Engineer: The target is a DUF1330 domain-containing protein from Rhodobacterales: MAVTVLALTTLHPGGDAALQTYLDVVGPLMESAGARLVSRHAVARVLAGDGPARYVSLVSYPSEAAVREVFESPAYLALSSVKAAAFSHYEVSLLDRMV

The starting nanobody, numbered sequentially along its chain, is: EVKLVESGGGLVQPGGSLRLSCAASGSYSWLDAMGWYRQTPGKQRDLVADINNGGSTKYGDSVKGRFTISRDNTKNTVYLQMNSLKPEDTAVYYCYGEQFGPLKYWGQGTQVTVSS

In silico complex, binder last:
Amino acid sequence: MAVTVLALTTLHPGGDAALQTYLDVVGPLMESAGARLVSRHAVARVLAGDGPARYVSLVSYPSEAAVREVFESPAYLALSSVKAAAFSHYEVSLLDRMV
Amino acid sequence: EVKLVESGGGLVQPGGSLRLSCAASGSYSWLDAMGWYRQTPGKQRDLVADINNGGSTKYGDSVKGRFTISRDNTKNTVYLQMNSLKPEDTAVYYCYGEQFGPLKYWGQGTQVTVSS
């Protein structure tokens, strides 16, 4: 059963090179796992609260196992310093469908 | 890293048509927007058309009604159908793509020449 992953990200100023490095590693992993971008949105205005992040992305995977293929991979796990240089805010969550 | 490869430029008579294609390749080549800009010597690049991932389009005023942009997300390819071409459409046409805003990609440019 297809599952959805939520990414909440804000880019680090001056982090474009690190962002490219991150995508160069994660892109092949996501493609191999069958991931498909559902949508990406920039937060235009925070209406209440502190706001989630600058960007909100939804990515579909064919299964939860496919999600683990990416996020538990050695290549992904090795990205800690790259992620810190690319993103000032980075949260990724597996979503459950409620309706 | 994403790479943009353009095709379809050339010489055409006024009133003619051309179809430009631009394919995005490389891992994670899902671009938030793709489109076309054009440049004549001594001028800045001007928007011709763009299309976002959801299919929303924008056109430059001088090409509205004559050019149509479309996108095939399964092939990561954008197309520009150029009809009723005029000599003032002569320019280098650049494929353009954006990823997360700060990551911008440009093709090499393809010459379009409209001349009798």

Analyst: All structures and binding changes here are computed by a model, not measured.

Engineer: What do the binder edits Q99T and F100D in CDR3 do?

Analyst: The candidate is predicted to bind far worse than the starting design, which remains the template. Phe100 originally rests against the target's Leu11, Leu19, Leu23, Arg40 and Tyr55, while Gln99 only grazes Leu23. No reliable pose emerges, but a charge among those leucines is plausibly costly.

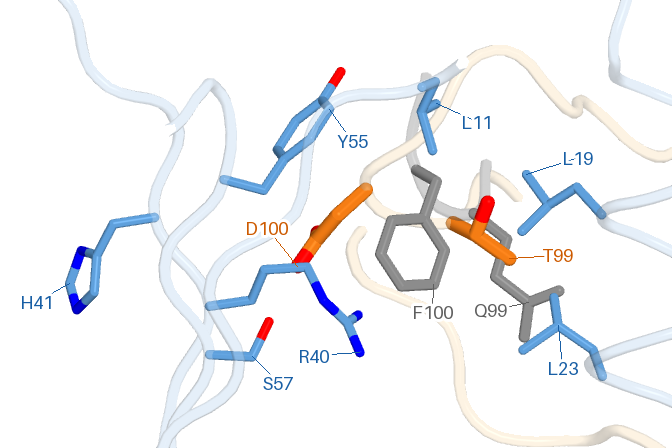
F100D and Q99T overlaid on the earlier pose, with old side chains gray, new ones orange and target residues, including Leu11, Leu19 and Arg40, blue. The close-ups each come from a single predicted structure, whose polar contacts are dashed; only those that persist from model to model count as bonds in the text.

Engineer: What about F100I with L103M, also in CDR3?

Analyst: It comes out behind in the prediction. The template's Leu103 lies against the target's Asp16 and Leu19. Both replacements are hydrophobic, so shape may matter too, though the candidate's placement is uncertain.

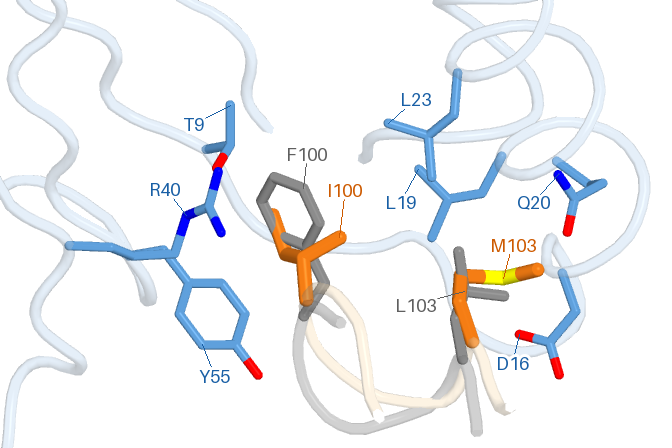
F100I and L103M near target Asp16, Leu19 and Tyr55.

Engineer: And F100L with Y105W?

Analyst: Predicted binding is weaker. Leucine lacks Phe100's ring, and tryptophan lacks the hydroxyl of CDR3's Tyr105, which hydrogen-bonds to target Gln20. Without a dependable pose, neither edit can be singled out.

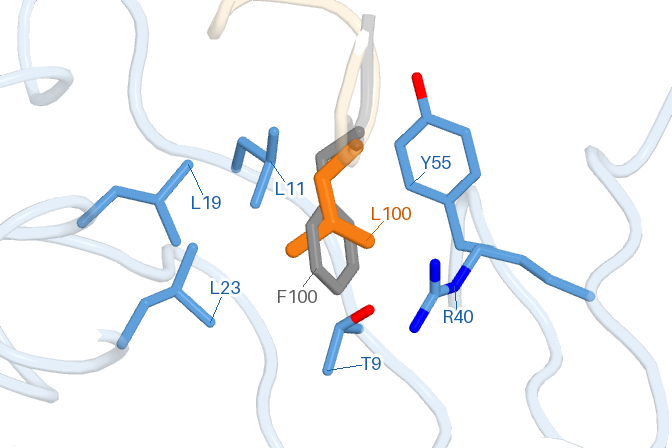
F100L among target Leu11, Leu19 and Tyr55.

Engineer: How do L103W and Y105P fare?

Analyst: They are predicted to bind worse. The new contacts are uncertain, but tryptophan may crowd the target's Asp16 and Leu19, and proline's side chain cannot hydrogen-bond to its Gln20.

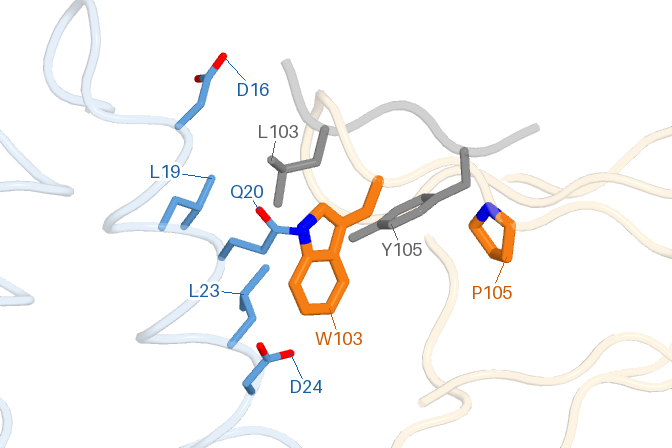
L103W and Y105P with target Asp16, Leu19 and Gln20.

Engineer: What happens with N53Y in CDR2, together with Q99V?

Analyst: This candidate comes out far ahead in the prediction and becomes the template. Tyr53 settles against target Leu37, which Asn53 only brushes, while position 99 still just grazes target Leu23. Binder Ser27 gains contact and a hydrogen bond with target Asp24, though Tyr28 loses target Gly27 and Phe100 loses target Leu23. Better coverage of Leu37 is a plausible reason, but either edit could contribute.

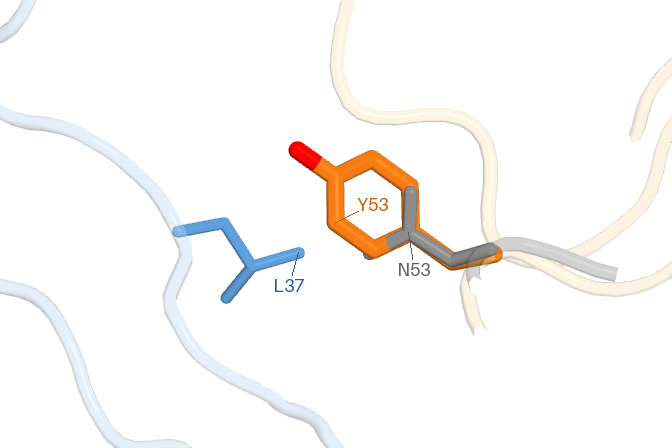
N53Y beside target Leu37.

Engineer: On that template, what about Y28P in CDR1 and F100G?

Analyst: Predicted binding is much weaker. Tyr28 contacts the target's Leu23 and Met30 and hydrogen-bonds to its Arg40. Removing both that ring and Phe100's probably strips away much of the buried surface, although the model cannot place this candidate reliably.

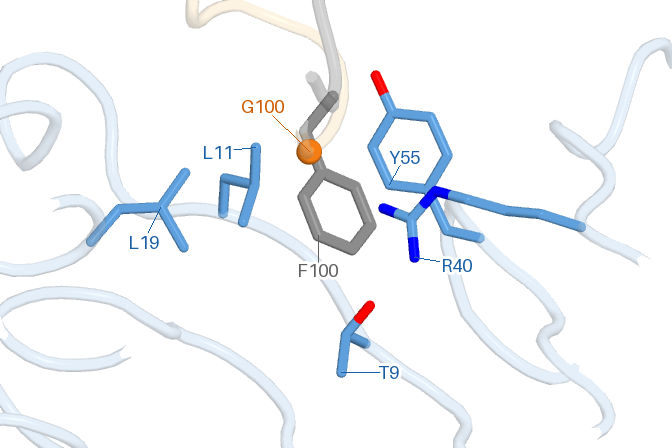
F100G with target Leu11, Leu19, Arg40 and Tyr55.

Engineer: And S27K in CDR1 with P102R in CDR3?

Analyst: The pair is predicted to bind better, and both carry forward. Arg102 keeps proline's contacts with target Leu11 and Asp16, adding a salt bridge to Asp16 and a hydrogen bond to the target's His12 backbone. Lys27 still touches target Asp24 and Pro28 but loses serine's hydrogen bond, and Tyr28 regains target Gly27. Arginine's polar bonds may explain the gain, though they are not tested alone.

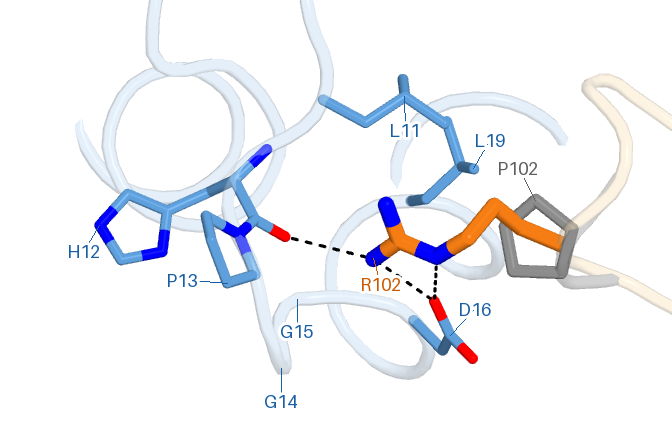
P102R near target Leu11, His12 and Asp16.

Engineer: What do A33I in CDR1 and Y53H give?

Analyst: Predicted binding is stronger, making this the template. Position 33 has no lasting target contact before or after, and His53 leans on target Leu37 as tyrosine does. Binder Asp32 gains close contact with its salt-bridge partner, target Arg40. These small differences do not clearly explain the result.

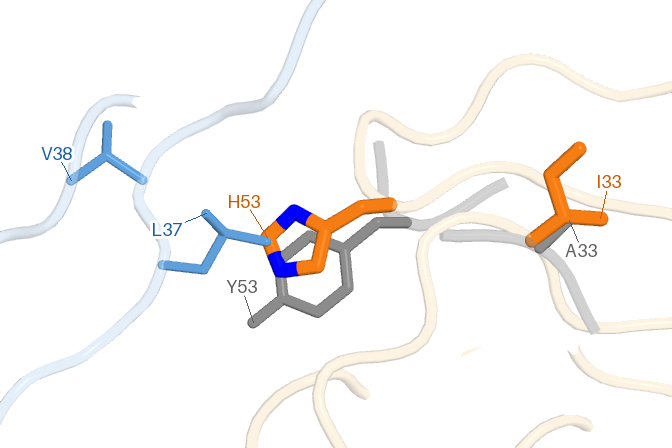
Y53H and A33I with target Leu37 and Val38.

Engineer: How about K27L with Y28L?

Analyst: That comes out far behind in the prediction. Leu27 keeps the target's Asp24 and Pro28 and adds its Leu23. Leu28, however, only skims target Glu31, giving up Leu23, Gly27, Met30 and the Arg40 hydrogen bond. Arg102 also fits less closely against target Asp16. Losing tyrosine looks like the main cost.

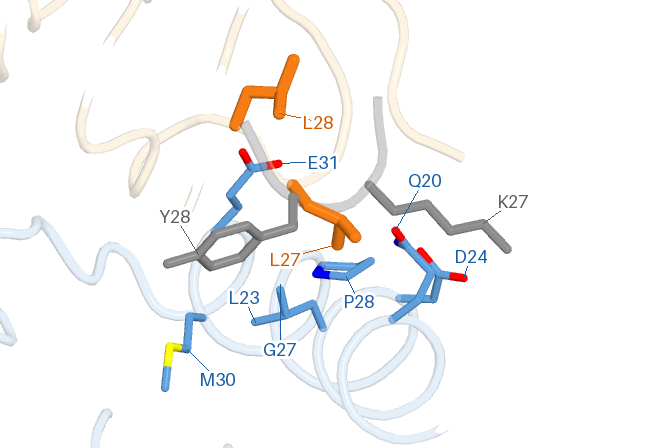
K27L and Y28L near target Leu23, Asp24, Met30 and Glu31.

Engineer: And R102K with L103F?

Analyst: The candidate is predicted to bind worse. Lys102 keeps the salt bridge to target Asp16 but not the bond to the His12 backbone. Phe103 adds target Leu23 and His53 gains a hydrogen bond to the target's Leu37 backbone, yet Phe100 loses target Leu19. Charge alone may not replace arginine, or the larger ring may displace Phe100.

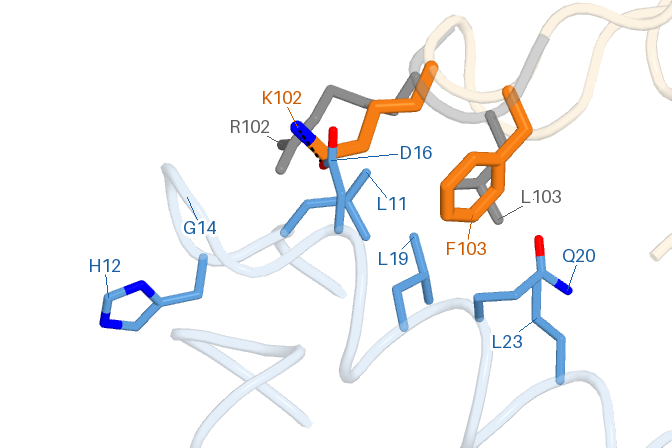
R102K and L103F with target His12, Asp16, Leu19 and Leu23.

Engineer: What about F100I with L103N?

Analyst: Predicted binding is far weaker. Both template residues cover target Leu19, so a smaller side chain at 100 and a polar one at 103 may leave that patch poorly covered. There is no trustworthy pose to confirm it.

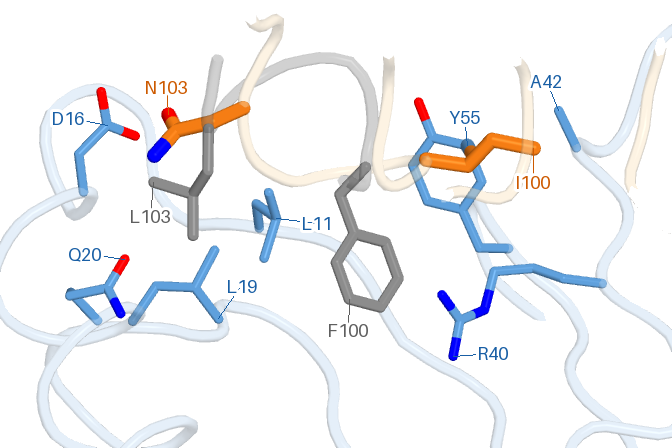
F100I and L103N around target Leu11, Leu19 and Gln20.

Engineer: How does Y28D do alongside H53Y?

Analyst: It is predicted to bind much worse. Asp28 touches target Leu23 and hydrogen-bonds to Gln20, but loses the target's Gly27, Met30 and Arg40 and sits near its Asp24, where repulsion is likely. Binder Lys27 and Asp32 lose close contact with target Asp24 and Arg40, respectively. Tyr53 still meets target Leu37, which points toward position 28 as the cause.

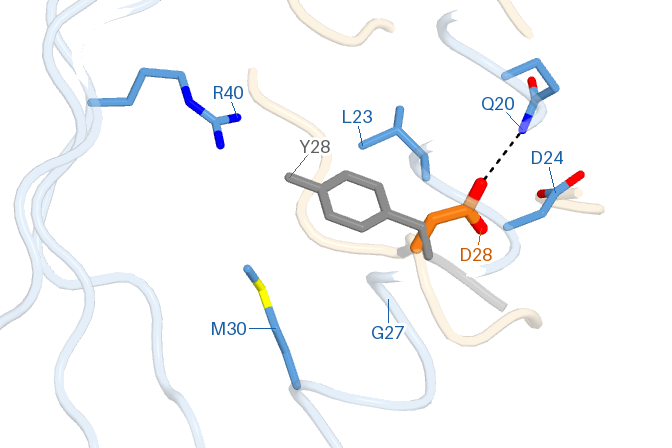
Y28D near target Gln20, Asp24 and Arg40.

Engineer: And F100L with Y105S?

Analyst: This pair comes out behind in the prediction. Leu100 keeps phenylalanine's target partners, including a backbone hydrogen bond to Tyr55, whereas Ser105 loses the bond to target Gln20. The cost could be that bond, a looser fit by leucine, or both.

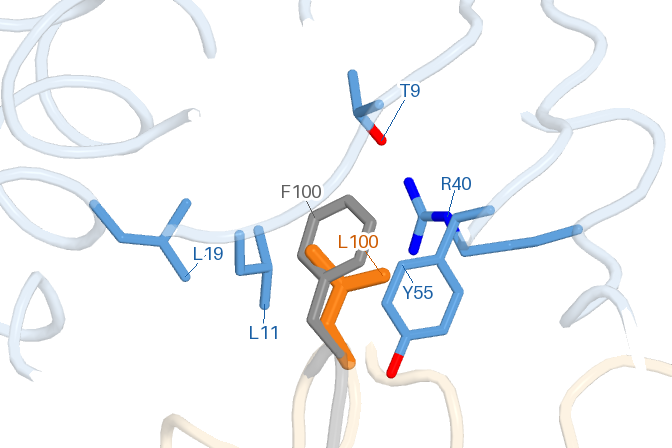
F100L beside target Leu11, Leu19, Arg40 and Tyr55.

Engineer: What follows from W30V in CDR1 and F100E?

Analyst: Much weaker predicted binding. Trp30 spans the target's Met30, Ala35, Arg36, Leu37 and Val59, while valine reaches only Leu37. Glu100 forms a salt bridge with target Arg40 but leaves Leu11 and Leu19. Tyr28 also loses target Met30 and Arg40, and Lys27 loses target Asp24. The new charge pair apparently cannot repay so much lost contact.

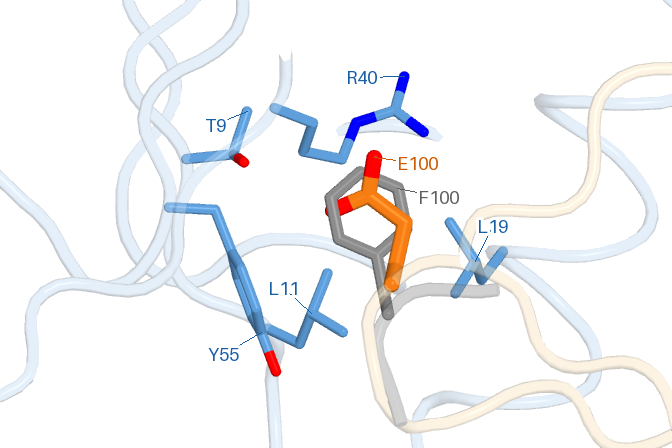
F100E with target Leu11, Leu19 and Arg40.

Engineer: What about Y28G and L103V?

Analyst: They come out far behind in the prediction. Gly28 loses tyrosine's contacts and merely brushes target Glu31. Val103 keeps target Leu19 but trades Asp16 and Gln20 for Leu23, which binder Val99 now also meets. Binder Glu1 and Lys27 lose contacts with target Asp24, and Arg102 loosens against target Asp16, suggesting a wider shift.

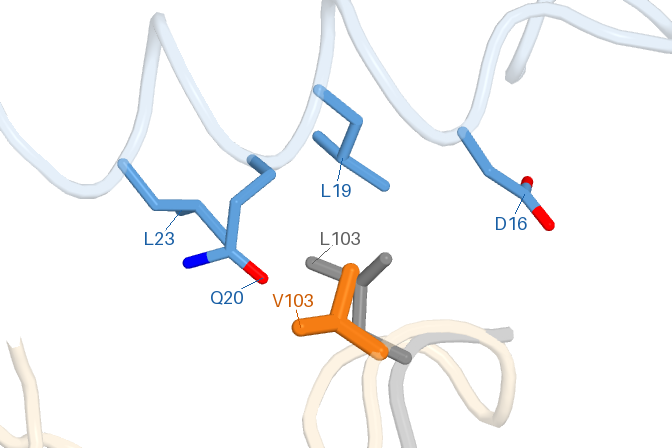
L103V near target Asp16, Leu19, Gln20 and Leu23.

Engineer: And I33E with R102A?

Analyst: The candidate is predicted to bind worse. Position 33 still makes no stable target contact. Ala102 only grazes the target's Leu11, Asp16 and Leu19, and the missing salt bridge and His12 hydrogen bond are the likeliest cost.

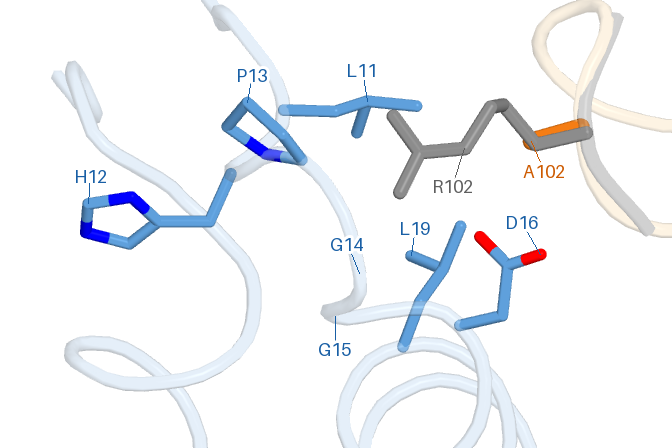
R102A with target Leu11, His12 and Asp16.

Engineer: How do R102W and L103F fare?

Analyst: Predicted binding is far weaker. Trp102 touches target Leu11 and Asp16 but makes neither of arginine's polar bonds. Phe103 again adds target Leu23 while Phe100 loses target Leu19, and Asp32 loosens against target Arg40. Bulk seems a poor substitute for those interactions.

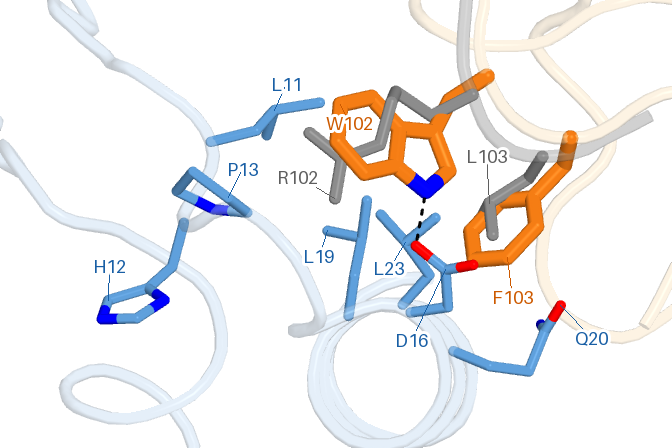
R102W and L103F near target His12, Asp16, Leu19 and Leu23.

Engineer: Which design is best overall?

Analyst: The template carrying S27K, A33I, N53H, Q99V and P102R, which has a confidently modelled interface and is predicted to bind far better than the start: EVKLVESGGGLVQPGGSLRLSCAASGKYSWLDIMGWYRQTPGKQRDLVADINHGGSTKYGDSVKGRFTISRDNTKNTVYLQMNSLKPEDTAVYYCYGEVFGRLKYWGQGTQVTVSS

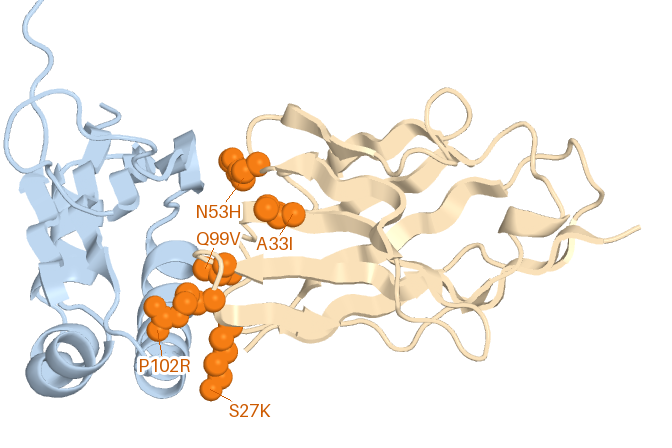
The final complex, with the target pale blue, the binder pale orange and side chains that differ from the start as orange spheres.

Engineer: What does this target want from a binder?

Analyst: The edits all come in pairs, so individual roles are inferred. The predictions favor an aromatic core: Tyr28 against the target's Leu23 and Met30 and bonded to its Arg40, Trp30 across its Met30 and Leu37, and Phe100 over its Leu11, Leu19 and Tyr55. Around that core, they favor Arg102 for target Asp16 and His12, a medium hydrophobic side chain like Leu103, Tyr105 for target Gln20, and a ring at 53 against target Leu37. Binder Asp32 pairs with target Arg40 but is never varied. They disfavor shrinking the aromatics, placing acids at 28 or 100, enlarging 103, and giving up arginine's polar bonds at 102.